Mutating an antibody Fv against a PIN domain protein

The target is a PIN domain-containing protein from Ignavibacteria: MGYLLDSNIIIYASKVENEYVREFIKLNSPFVSFVSVIEVMGFNFPKIEEKEFLEDFFQSAIIHLITNETIKKAVLLKQNKKIALGDSIIAATAIENNLTLVTHNTKDFNWIENLSILDPIKEQ

The starting Fv, numbered sequentially along each chain: VH: EVKLEESGGGLVQAGGSMKLSCVASGFTFSNYIMNWVRQSPEKGLEWVAEIYSKRFNYATHYAESVKGRFSISRDDSRSTVYLQMNNLRAEDTGIYYCTRPPELFRDRETYWGQGTSVTVSS VL: DIVLTQSPASLAVSPGQRATISCRPSESVRNGRIISINWFQQKPGQPPKLLIYATSRLASGVPARFTGSGSGTDFSLNIHPMEEDDIAMYFCQQSNLYPYTFGGGTKLEIK

The two are predicted to dock like this:
């Protein structure tokens, strides 16, 4: 069973109070999209500890790059419904690689057929 | 101040059983992953077992050498982690440490107890 | 299991000089995880103490004369300048993949 994190979950993991998100990552070894590297590391971090966590996380992660299949699926998603470019690429990556998308923004993705979704924040 | 105190070690015959305890203080025990690590002169440091917090249904992982024989558990109301060791072998001899490992890429500290000695005689 | 091959088994270094300890994992990537190395120091009669995590990050209270580096299957701990307080056993560890594994250890002594 494989997981793909959306960008917001990665940011959540860097926050001190979200130890259970870090435990989820440790237990499940999730993948990331290249889009998340850009979205997350392009952010201005006020706390050095958060930046260091994210640097170490991405250095250890397997990053899925964009493929022609990713592009085709993302185009179809954007044709079906208004969806942000990053979200379309992340969803397409999850579908292409048969991964469960880990996100708290389930409403942004739950309309997508053939996409399994997990919200780690609503548990316990 | 974080403190981990192991107990329950001693001498035991091969094939026997023993239960180790580790009492924790100085932190909110129920939020943390806990580990057992052992050390012997022949094999050095060996990770033995890990137990997750309640949010992950106390998920457990074991070294291959102890799987099926050892069981890690915890009692959050007593801030205690346990290691039940069954069918003990000579190679299980060593000092057993209770640890709170660093969080994934976040903690700059790890905490270890002083260890409890386990000797398995034939 | 990921085997960590640590070398040398023992090393004697004069104070003020550089000590270098090598750790080589048997694999660099497995099950979607890239290996990183933690380093531990252990003095006689004490449990191990964390020095370096995530290959190169200093643990709390560890002096900057300890440095970790490496990638793939080639990692090292560097101590410069060497001090008497650094006499200890040193172990590398990976905790990216179950089962977690340790290197065989390096005994560091004063020459």

All structures and effects on binding here are a prediction model's best guesses, not measurements.

1. Problem: Light Gly32 only grazes target Phe31, Ser60 and Ile62. Would light G32D be worth keeping? Solution: No, predicted binding declines. The variant has no reliable pose to inspect, but this turn of CDR-L1 may need glycine's small size or flexible backbone.

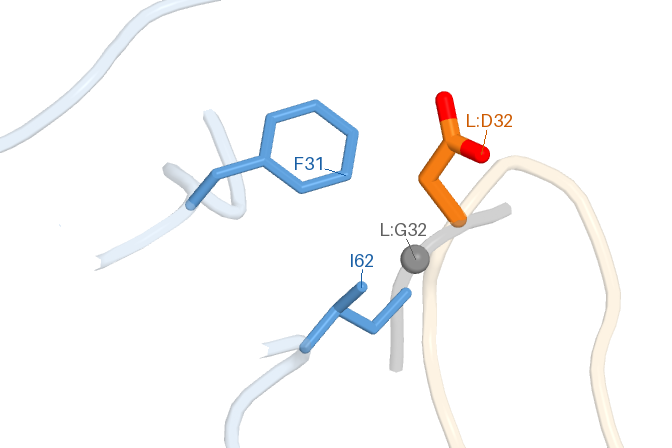
Light G32D near target Phe31 and Ile62, with the old residue in gray, the new side chain in orange and the target's residues in blue. Here and below, any dashes link polar atoms that lie close in one sampled model; the text goes by what most predictions agree on, which may be fewer bonds.

2. Problem: Light Asn31 brushes target Ser29. Does light N31Q affect binding? Solution: It seems to: modelled binding weakens. Glutamine offers the same amide on a slightly longer arm, and with the pose uncertain, contacts cannot explain the loss.

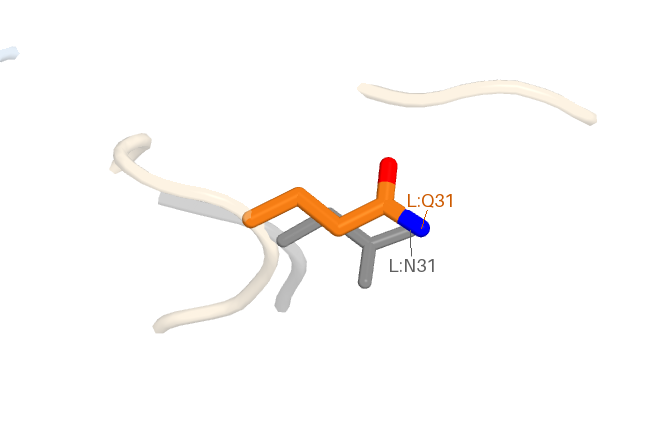
Light N31Q, with no target residue near enough to draw.

3. Problem: Heavy Tyr52, in CDR-H2, lies against target Glu23, Lys26 and Leu27 and hydrogen-bonds to the Leu27 backbone. Does heavy Y52P gain or lose affinity compared with the parent sequence? Solution: It loses predicted affinity. No dependable pose emerges. Proline lacks the aromatic ring and hydroxyl, and it may also distort the loop.

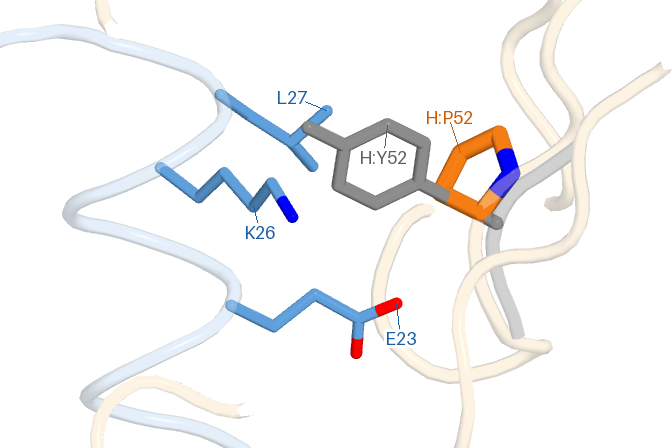
Heavy Y52P beside target Glu23, Lys26 and Leu27.

4. Problem: Heavy Arg55 rests on target Tyr20. Light Ile34 touches target Ser60, Ala61 and Ile62, sharing a backbone hydrogen bond with Ser60. What happens with heavy R55E + light I34H? Solution: Computed binding decreases, and the Fv cannot be placed with confidence. The charge reversal, the more polar histidine or both could be responsible.

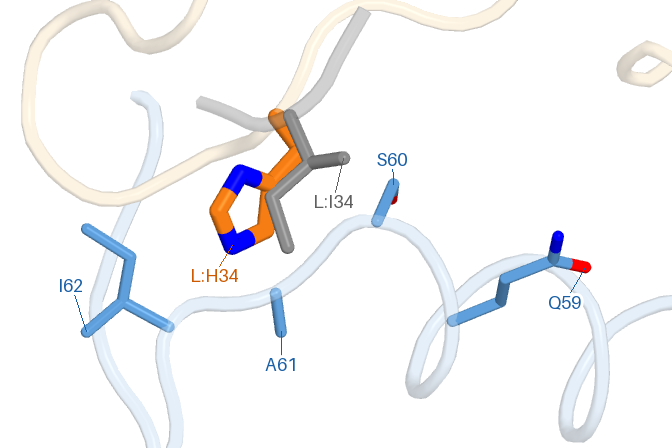
Light I34H beside target Gln59, Ser60, Ala61 and Ile62.

5. Problem: Heavy Tyr52 covers target Glu23, Lys26 and Leu27, while light Tyr100, in CDR-L3, hydrogen-bonds to the same lysine. Can I order heavy Y52D + light Y100D without worrying about binding? Solution: No, binding is expected to drop. The pose is unresolved. Aspartates might seem good partners for a lysine, but the mutations remove two aromatic surfaces and may put a repelling charge near target Glu23.

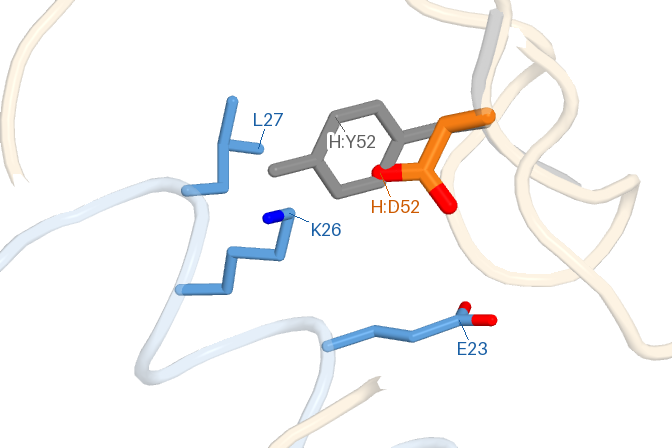
Heavy Y52D, overlaid on the parent's pose, with target Glu23, Lys26 and Leu27.

6. Problem: Heavy Leu104, in CDR-H3, nestles against target Ile25 and Lys26. Would heavy L104F be worth adopting? Solution: No, binding declines in the model, which settles on no clear pose. Phenylalanine is still hydrophobic, so its larger, rigid ring may simply fit poorly against this helix.

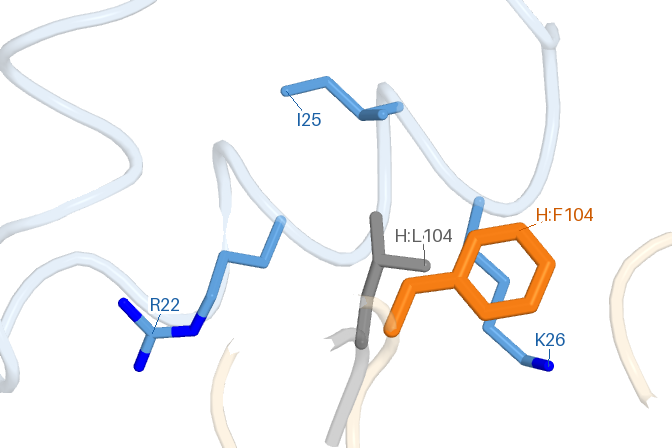
Heavy L104F near target Arg22, Ile25 and Lys26.

7. Problem: Heavy Ile33, in CDR-H1, contacts target Glu23 and Lys26. Does heavy I33D change how well the Fv binds? Solution: Apparently so: predicted binding weakens. Without a trustworthy pose, a reasonable guess is that aspartate gives up nonpolar packing and is repelled by target Glu23.

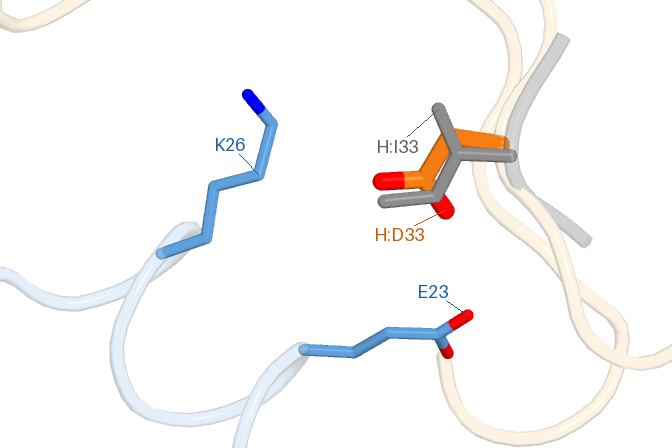
Heavy I33D, overlaid on the parent's pose, with target Glu23 and Lys26.

8. Problem: Heavy Leu104 touches target Ile25 and Lys26, and heavy Arg106 leans on target Val16, close to the like charge of target Arg22. Does heavy L104W + R106K gain or lose affinity? Solution: It loses computed affinity, and its contacts are uncertain. A bulky ring at heavy 104 may again be the trouble, though the lysine's effect cannot be separated out.

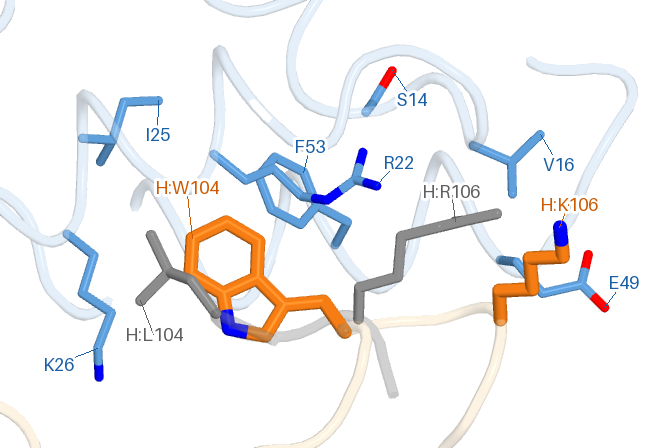
Heavy L104W + R106K, overlaid on the parent's pose, with target residues including Val16, Arg22, Ile25 and Lys26.

9. Problem: Heavy Phe56, in CDR-H2, spreads over target Tyr20, Glu23, Phe24 and Leu27, and light Asn31 just reaches target Ser29. What happens with heavy F56V + light N31Q? Solution: Predicted binding increases greatly, and this becomes the parent sequence. The pose shifts: heavy Val56 meets target Glu19 and Tyr20, and light Gln31 settles against Ser29. Heavy Ile33 and Tyr52 also reach Glu19, and heavy Ser53 moves its hydrogen bond there from Glu23. Heavy Glu50 loses its salt bridge to target Lys26. Since light N31Q alone is unfavorable, the smaller valine probably permits the shift, though it may need the glutamine too.

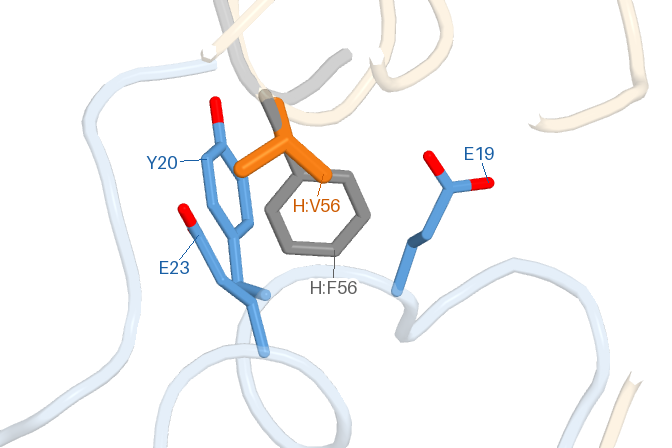
Heavy F56V, with the old binder overlaid on the new pose, near target Glu19, Tyr20 and Glu23.

10. Problem: Heavy Tyr52 now sits against target Glu19 and Glu23, and heavy Ser53 hydrogen-bonds to Glu19 through both backbone and side chain. Can I order heavy Y52E + S53I without risking binding? Solution: No, binding is expected to drop sharply. Heavy Glu52 lands near both target glutamates, heavy Ile53 finds no lasting contact, and heavy Arg55 loses a salt bridge to Glu19. Repulsion and lost hydrogen bonds are both plausible causes on this acidic helix face.

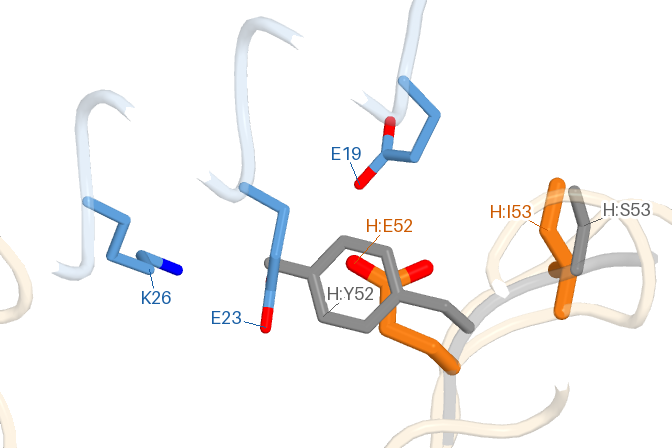
Heavy Y52E + S53I facing target Glu19, Glu23 and Lys26.

11. Problem: In the current parent sequence, light Gly32 makes backbone-to-backbone hydrogen bonds with target Ser29 and Ile62. Would light G32D be worth keeping in this setting? Solution: No, modelled binding declines steeply. Light Asp32 touches target Phe31 but makes neither bond, and light Val29 comes away from target Ile62. New hydrogen bonds from light Arg33 to target Ile25 and Ser29 do not compensate. Glycine probably lets the two backbones approach more closely than aspartate can.

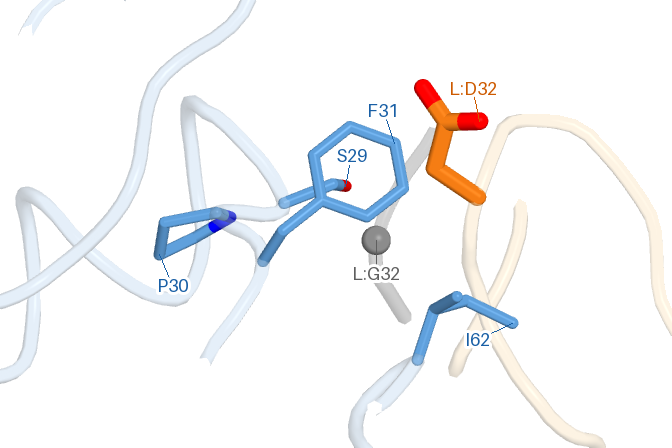
Light G32D among target Ser29, Pro30, Phe31 and Ile62.

12. Problem: Light Ile34, in CDR-L1, lies along target Ser60, Ala61 and Ile62, with a backbone hydrogen bond to Ser60. Does light I34K affect binding? Solution: It seems to: predicted binding improves, and the mutation joins the parent sequence. Light Lys34 keeps the backbone bond and still touches Ser60 and Ile62. Elsewhere, heavy Glu50 and Tyr52 bond with target Lys26, and heavy Glu103 forms a salt bridge with target Arg22, while heavy Phe105 leaves target Ser14, Lys15 and Val16. The lysine gains no partner of its own, so the benefit may be indirect.

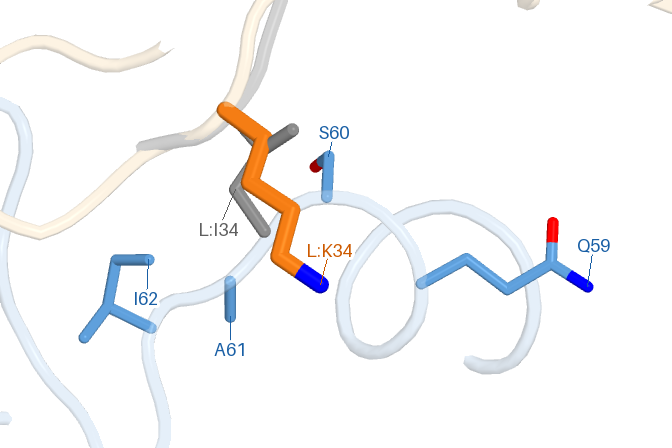
Light I34K beside target Gln59, Ser60, Ala61 and Ile62.

13. Problem: Heavy Phe105, in CDR-H3, presses on target Phe53, Asp56 and Phe57. Does heavy F105P gain or lose affinity compared with the parent sequence? Solution: It gains predicted affinity and is carried forward. Heavy Pro105 keeps target Phe53 and tucks among Ser14, Lys15, Val16, Arg22, Glu49 and Glu50. Heavy Arg106 gains a salt bridge to target Glu19, although heavy Glu50 and Tyr52 lose their bonds to Lys26. The compact, rigid proline may hold the loop in a shape that fits between the target's helices.

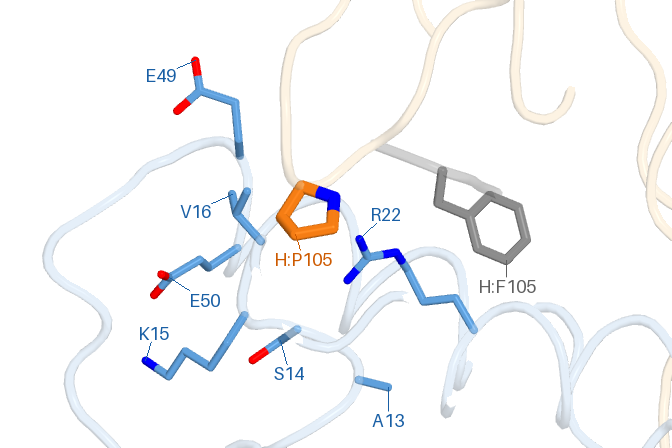
Heavy F105P, with the old binder overlaid on the new pose, near target residues including Ser14, Val16, Arg22 and Glu49.

14. Problem: Light Arg30 has only glancing contact with target Ser29. What happens if light R30N is introduced? Solution: Computed binding stays about the same, and the parent sequence is retained. Light Asn30 does hydrogen-bond to Ser29, but that bond may merely replace one with water.

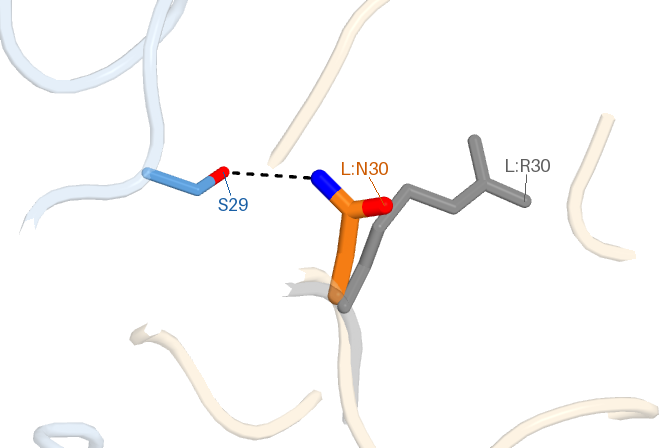
Light R30N next to target Ser29.

15. Problem: Light Arg33 stretches across target Ser29, Pro30, Phe57 and Ser60 and hydrogen-bonds to the Phe57 backbone. Can I order light R33F without losing binding? Solution: No, binding is predicted to drop. Light Phe33 keeps those neighbors and adds target Ile25, but its ring cannot donate the hydrogen bond. That polar link probably matters more than the extra packing.

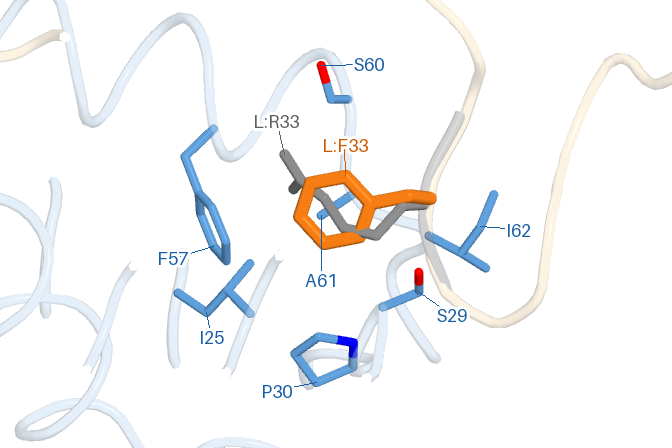
Light R33F with target residues including Ile25, Ser29, Pro30, Phe57 and Ser60.

The best design carries heavy F56V + F105P and light N31Q + I34K. Its interface is confidently modelled, and its predicted binding is far better than the starting Fv's.

Its sequence: VH: EVKLEESGGGLVQAGGSMKLSCVASGFTFSNYIMNWVRQSPEKGLEWVAEIYSKRVNYATHYAESVKGRFSISRDDSRSTVYLQMNNLRAEDTGIYYCTRPPELPRDRETYWGQGTSVTVSS VL: DIVLTQSPASLAVSPGQRATISCRPSESVRQGRKISINWFQQKPGQPPKLLIYATSRLASGVPARFTGSGSGTDFSLNIHPMEEDDIAMYFCQQSNLYPYTFGGGTKLEIK

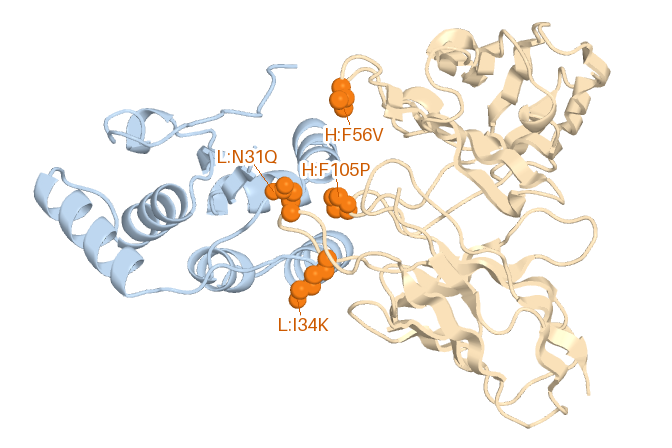
The final complex, with the target in pale blue, the binder in pale orange and the mutated side chains as orange spheres.

So what does this target want? Along its helix bearing Glu19, Tyr20 and Glu23, the predictions favor tyrosine at heavy 52, a small hydrogen-bond donor at heavy 53 and a compact hydrophobic residue at heavy 56. In CDR-H3 they favor leucine at 104 and proline at 105 against target Phe53. Complementary charges surround these contacts: heavy Glu103, Arg106 and Arg108 pair with target Arg22, Glu19 and Glu52 respectively, and light Arg57 meets target Glu52, Glu55 and Asp56.

In CDR-L1, the predictions favor hydrogen bonds to the target's backbone, made by glycine at light 32, arginine at light 33 and the main chain of light 34, where lysine is preferred to isoleucine. Light Tyr100 holds target Lys26.

The predictions argue against aspartate at light 32, phenylalanine at light 33, proline at heavy 52 and acidic residues facing target Glu19 and Glu23. Aromatic rings at heavy 104 also look unfavorable, at least in the starting Fv.